# A helical minibinder against a phage nuclease

A leucine on a loop, just after a proline, marks one side of this site, which also takes in a highly charged helix and a partly hydrophobic stretch near the C terminus. The target is a nuclease from an unclassified Caudoviricetes phage, possibly a single domain of that protein.

Target sequence: MTARFYPAQVVRWLDGDTLEVDIDQGFNGRQREHVRLLDYDAPESHQPLHDAATARAEELAPIGAWVTLESHKNSARSFIRWLGRIHLDDGRDVAKVLEAEGLTKAVALKLQL

Starting binder, 85 residues: QKKKISIKELLALAKEVGKENPKLEALLATLVVQYPLKGKNKVEDLFSEENIKKIEERISGFSEKEKKAARKLIKRYIKELRKLQ

In silico complex, binder last:
């Protein structure tokens, strides 16, 4: 399994850990894909912080922004979607920012009392 | 006698604010999570010069109108935090 890096343009965020991108695969090849972020679980739609995590992801990587997609594509995910990371121009990883800020499913569960 | 705002009420406020500006919802939610209104933490310990600098850097890209709203929201949060001291 080998990580590959692609220029990608953000189409939309479905939630804090899932987005749709247009992947630039070189030679004017473009492919629209859904990406699930590695090592991060966003709050679910019924939990607190769900909309906040999505809004924060959109702030970090707005619709139309160019980002670097680190893809961990392999046969185990051939039916689901791409797994990977979104790297910003300043070197930050979107999922790591959201995790560090506590905009996570685990924290949302704790807030539900 | 002293009215204390709950975490749930703060998160509800964040959602109301987010109807107009999602960036402000995310900001308040981050404050609630990173600087929780629980325990005997002092405002000075939670909002050190380092933490204030991080917040200012985060909002540095906001419009001037958004920056004013963000600072008002942060001041409101600090006021609520002081009520719990």
């Amino acid at each position: 399994m080998t990580a590959r890096f692609y220029p990608a343009q953000v189409v939309r965020w479905l939630d804090g850990d899932t987005l749709e991108v247009d992947i630039d695969q070189g030679f004017n090849g473009r492919q629209r894909e859904h990406v699930r972020l590695l090592d991060y679980d966003a709050p679910e739609s019924h939990q607190p912080l769900h909309d906040a995590a999505t809004a924060r992801a959109e702030e970090l990587a707005p619709i139309g922004a160019w980002v670097t997609l680190e893809s961990h594509k392999n046969s185990a995910r051939s039916f689901i979607r791409w797994l990977g990371r979104i790297h910003l121009d300043d070197g930050r990883d979107v999922a790591k920012v959201l995790e560090a800020e506590g905009l996570t499913k685990a924290v949302a569960l704790k807030l539900q009392l | 006698q002293k009215k204390k705002i709950s975490i749930k009420e703060l998160l509800a406020l964040a959602k109301e604010v987010g109807k107009e500006n999602p960036k402000l919802e995310a900001l308040l939610a981050t404050l609630v999570v990173q600087y929780p209104l629980k325990g005997k933490n002092k405002v000075e310990d939670l909002f050190s010069e380092e933490n204030i600098k991080k917040i200012e850097e985060r909002i540095s890209g906001f419009s001037e109108k958004e920056k004013k709203a963000a600072r008002k929201l942060i001041k409101r949060y600090i006021k609520e935090l002081r009520k719990l001291q």

All structures and outcomes below came from computational prediction and scoring of the interface, with nothing measured. Each candidate was built on the best design so far, called the reference, and compared with it. Changes always refer to binder residues.

## Helix 1 and the target's hydrophobic residues

With K8R, the candidate ranked far worse than the starting design. Lys8, in binder helix 1, had rested against the target's terminal Leu113, but the arginine version could not be placed reliably on the target. Arginine keeps the positive charge while adding a broader tip, and the contacts did not explain why that mattered so much.

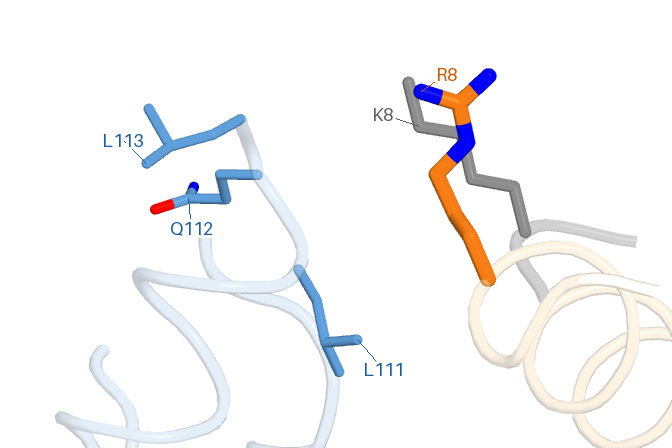
K8R near target Leu111, Gln112 and Leu113, with the old side chain in gray, the new one in orange and target residues in blue. Throughout, dashed lines are the polar contacts of just the one model drawn; the text goes by what most predictions agree on, which may be fewer bonds.

The combination of I7L, L11D, V33Y and F62R ranked far worse, with no dependable binding arrangement. Binder Ile7 had met target Leu111, Leu11 had grazed Pro48, Leu49 and Leu111, and the loop residue Phe62 had lain against Glu59. Val33, in helix 2, had sat against target Leu49, Gly102 and Val107. A charged aspartate and a bulky tyrosine may have suited these nonpolar surroundings poorly, though neither was tested alone.

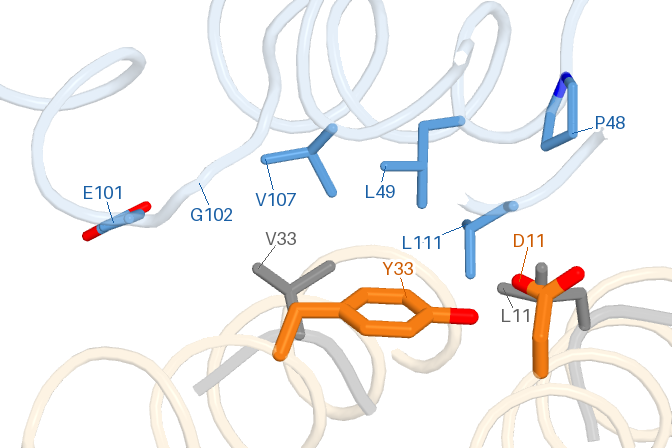
V33Y and L11D near target Pro48, Leu49, Gly102, Val107 and Leu111.

## Helix 2 and the target's charged residues

T30Y, V33I and R58H together ranked far worse, and the binder's position became uncertain. Thr30 had only brushed target Glu101 and Leu103, while Arg58, in helix 4, had formed a salt bridge with Glu101 despite lying near the like-charged Arg56. Larger side chains at 30 and 33 could have crowded the face of helix 2, and a shorter, mostly neutral histidine would hardly replace that bridge.

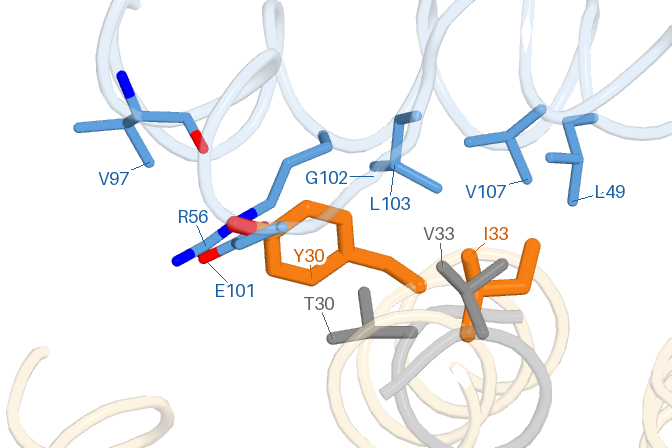
V33I and T30Y laid onto the reference pose, near target Leu49, Glu101, Gly102, Leu103 and Val107.

Combining K15E, R58M and F62L left the ranking about the same, so the starting design remained the reference. The binder, however, docked differently. Its salt bridges from Lys15 to target Asp51 and from Arg58 to Glu101 disappeared. Glu15 instead lay against target Phe5 and hydrogen-bonded to its backbone, Met58 met Asp90, and Leu62 had no consistent partner. The tie therefore said little about how these residues would suit the original site.

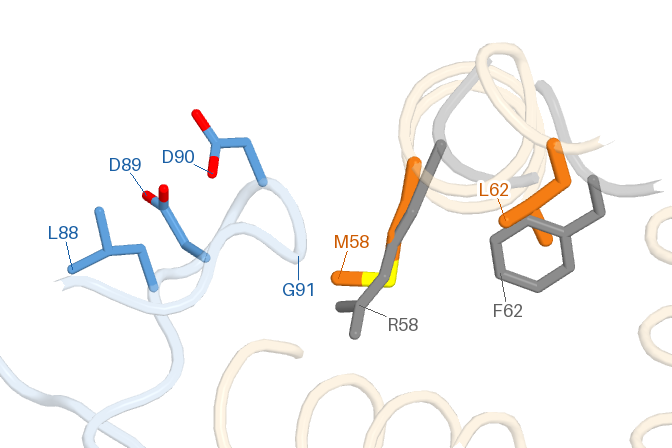
R58M and F62L near target Leu88, Asp89, Asp90 and Gly91, with the old binder laid onto the new pose.

A candidate carrying E25Y, V33A, P36A and F62W ranked better and became the reference. Tyr25 kept the contact with target Ala52 while removing a negative charge beside Asp51. The smaller Ala33 still met Leu49 and Gly102, and binder Leu37 took over the contact with Val107. Ala36, replacing a proline with no lasting contact, lightly touched target Val107, Lys110 and Leu111. Trp62 stayed against Glu59 and added a hydrogen bond, which phenylalanine's ring cannot donate.

The salt bridges to target Asp51 and Glu101 were lost, as was Ala26's contact with Arg56, and binder Arg58 now paired with Glu59. Less repulsion and a more regular helix 2 may have outweighed the losses, but the credit belonged to the four changes jointly.

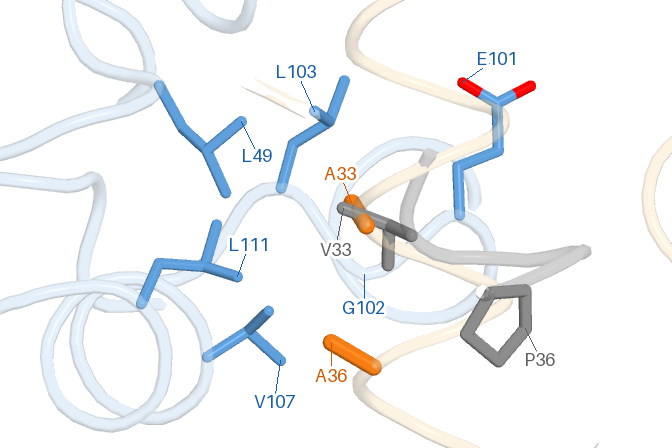
V33A and P36A near target Leu49, Gly102, Val107 and Leu111.

A26G, A33V and R58K ranked far worse as a set, yielding no trustworthy complex. Glycine removed the methyl group that had met target Ala52 and may have loosened helix 2, while lysine altered the group pairing with Glu59. Valine at 33 had been accommodated in the starting design, so its size alone was an incomplete explanation.

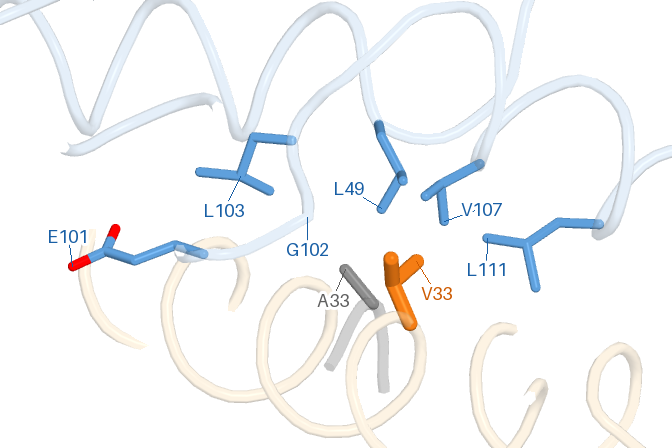
A33V laid onto the reference pose, near target Leu49, Gly102 and Val107.

## The binding face and the scaffold around it

On its own, A70G ranked worse. Neither residue at this helix 5 position made a lasting contact with the target, yet the interface shifted. Binder Trp62 stopped lying against target Glu59, while Tyr25 reached Asp51, Ala26 reached Arg56, and Arg58 bridged to Glu101. Glycine may have weakened the helix and disturbed the preceding loop that carries Trp62.

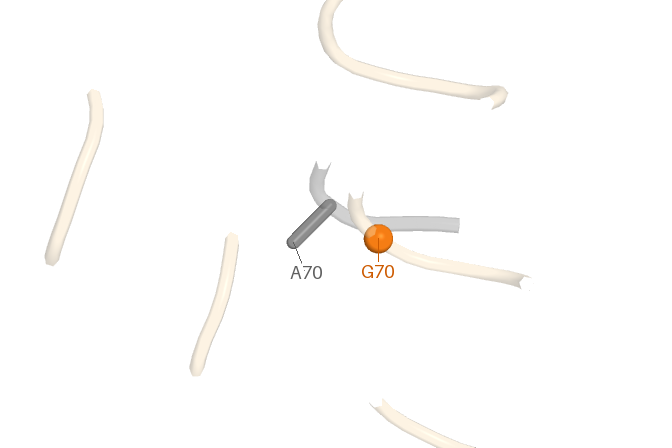
A70G, with no target residue close enough to be drawn.

I7L, L11A, V32S and Q34Y produced a candidate that ranked far worse and had no reliable placement. Binder Leu11 had covered target Leu49, and Gln34 had rested on Glu101 while hydrogen-bonding to the backbone of Ala100. Val32 had no regular target partner. Shortening Leu11 and exchanging the flexible amide for a ring were both plausible causes.

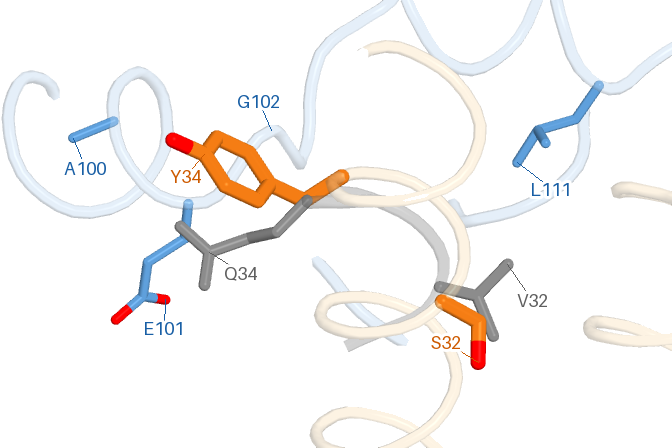
Q34Y and V32S laid onto the reference pose, near target Ala100, Glu101, Gly102 and Leu111.

The set L11T, A29Y, L37S and W62I ranked far worse, again without a credible docking. Small polar residues replaced the leucines that had met target Leu49 and Val107, and isoleucine could not supply Trp62's hydrogen bond to Glu59. Binder Ala29 had just skimmed Leu49 and Ala52, where a tyrosine may have lacked room.

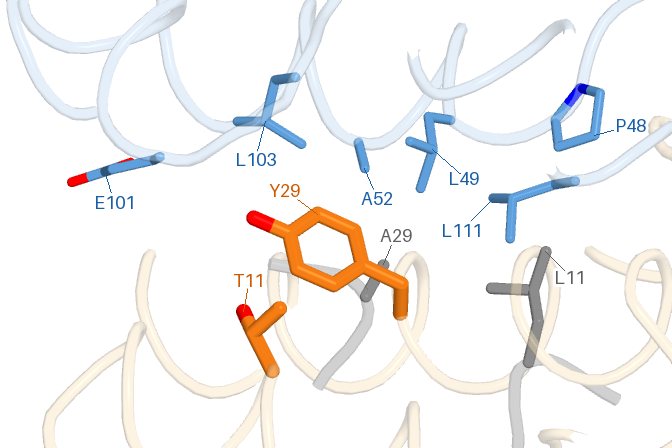
A29Y and L11T near target Pro48, Leu49, Ala52 and Leu111.

The single change N41D ranked worse. It put a negative charge in a binder loop, where neither side chain held a contact with the target, so the contacts offered no explanation.

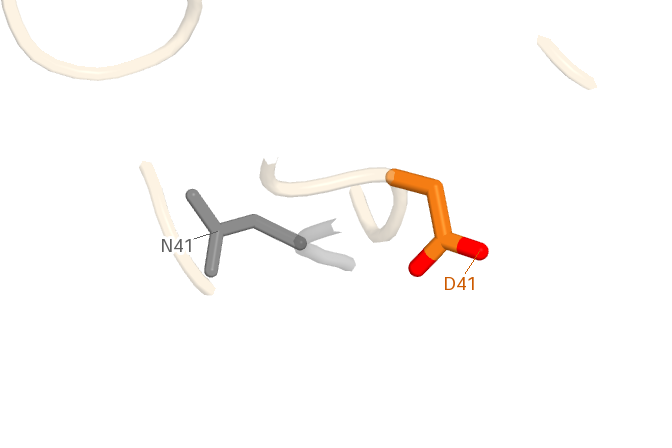
N41D, with no target residue within drawing range.

With I7P the design ranked better, and the proline was carried forward. Position 7 went from resting on target Leu111 to grazing it, while binder Ala36 settled against that leucine. Proline is often tolerated early in a helix, and its compact ring may have let helix 2 approach more closely.

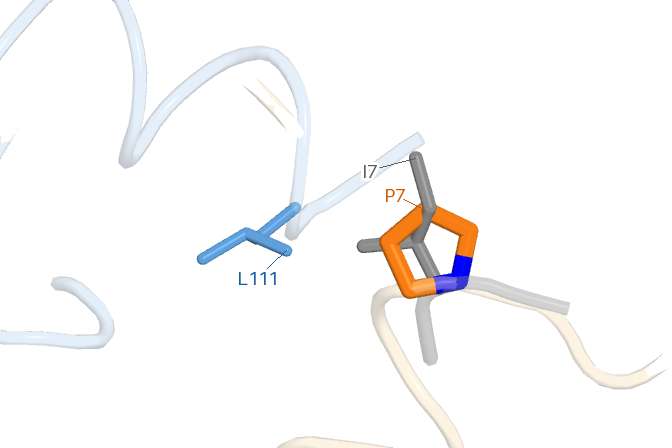
I7P beside target Leu111.

N21S, I78R and R82K together ranked better and gave the next reference. None of these positions, one in a loop and two in helix 5, touched the target consistently before or after. An effect on the binder's fold or overall charge was possible, but the contacts did not account for the gain.

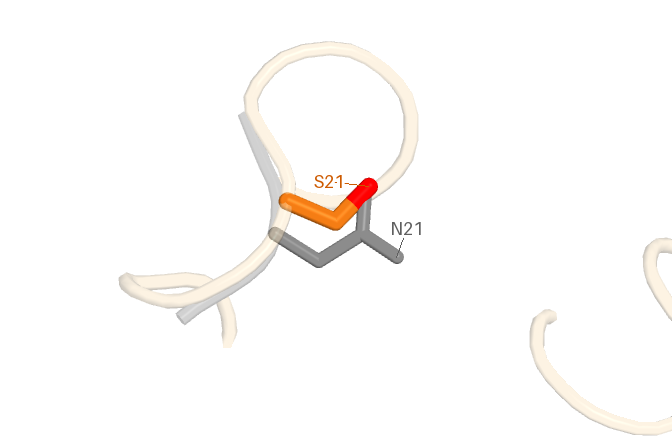
N21S, with no target residue near enough to show.

## Helix 2 and helix 4 across the site

Introducing A26E, A33E, A36E and R58E gave a candidate that ranked far worse and could not be docked with confidence. The three alanines had faced target Ala52, Leu49, Gly102 and Leu111, and Ala36 had also made a backbone hydrogen bond to Lys110. Glutamates would be costly to bury there. Reversing the charge at 58 might have suited target Arg56, but it would also have set an acid against Glu59.

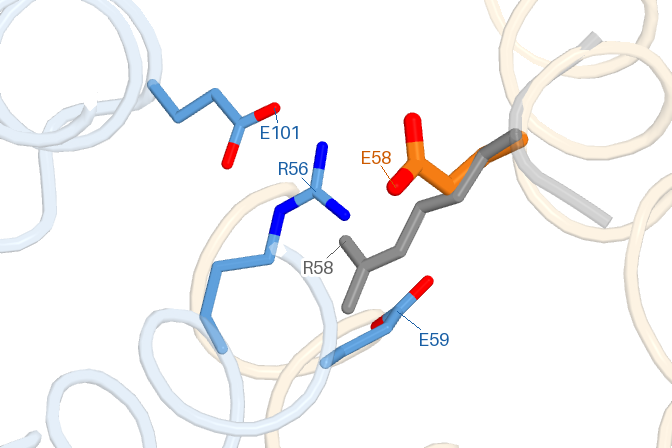
R58E laid onto the reference pose, near target Arg56, Glu59 and Glu101.

A26V, L37F and R58W ranked far worse. Val26 met target Arg56 instead of Ala52, Phe37 stayed on Val107, and Trp58 lay against Arg56 without the salt bridge to Glu59. Binder Trp62 lost its hold on Glu59, and Gln34 lost its hydrogen bond to the Glu101 backbone. Pro7 gained contact with target Leu111 and Tyr25 a hydrogen bond to Asp51, but these apparently did not compensate.

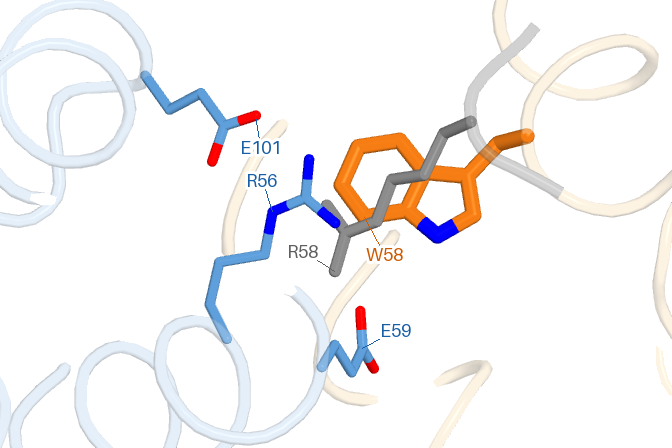
R58W near target Arg56, Glu59 and Glu101.

The candidate with T30H, A33L and Q34R ranked far worse. His30 kept the contact with target Glu101, and Leu33 those with Leu49 and Gly102. Arg34, however, found no stable partner, giving up glutamine's hydrogen bonds to the Ala100 and Glu101 backbone. Binder Leu37 left Val107, Leu11 shifted from Pro48 to Leu111, and Arg58 gained a bridge to Glu101. The lost hydrogen bonds and added bulk at 33 may both have contributed.

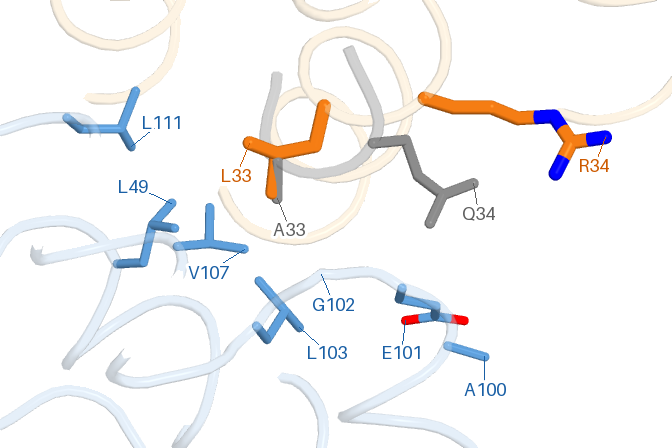
A33L and Q34R near target Leu49, Ala100, Glu101, Gly102 and Val107.

A26Q alone ranked worse. Gln26 reached target Asp51, Ala52 and Ala55 and hydrogen-bonded to the Ala52 backbone, while binder residues 30, 34 and 37 gained contacts along Glu101 to Leu103. However, Leu11 left target Pro48 and Leu49, and Tyr25 left Ala52. The longer side chain seemed to shift the binder, trading nonpolar contacts for less useful ones.

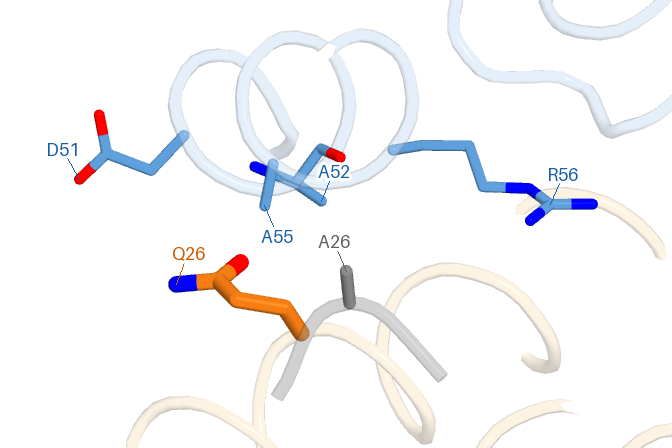
A26Q near target Asp51, Ala52, Ala55 and Arg56.

## The interface as a whole

The best design carried I7P, N21S, E25Y, V33A, P36A, F62W, I78R and R82K. It ranked far better than the start, and its interface was predicted with confidence.

Final binder: QKKKISPKELLALAKEVGKESPKLYALLATLVAQYALKGKNKVEDLFSEENIKKIEERISGWSEKEKKAARKLIKRYRKELKKLQ

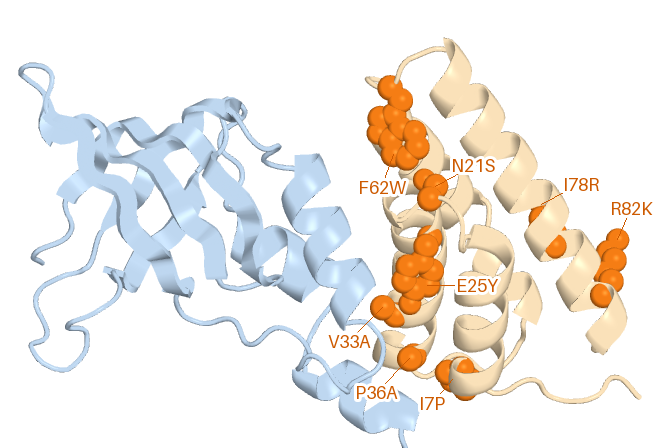
The final complex, with the target in pale blue, the binder in pale orange and side chains that differ from the start as orange spheres.

The predictions favored a helix 2 with small side chains toward the target: Ala26 against Ala52, Ala33 against Leu49 and Gly102, and Ala36 against Leu111. Around these, binder Leu11 covered target Pro48 and Leu49, Leu37 covered Val107, and an uncharged Tyr25 lay over Asp51 and Ala52. Compact proline was preferred to isoleucine at binder position 7.

On the polar side, the favored design used Gln34 to hydrogen-bond to the target's Ala100 and Glu101 backbone, with Thr30 alongside. Target Glu59 received a salt bridge from binder Arg58, a hydrogen bond from Trp62 and a contact from Lys23.

The predictions disfavored bulk or negative charge on the alanine face, smaller or polar replacements for the leucines, and glycine in the helices, though most of these were tested only in combination. K8R, N41D, A70G and A26Q each ranked worse alone, showing that a conservative swap, a change away from the interface or an added hydrogen bond could still lower the computed ranking.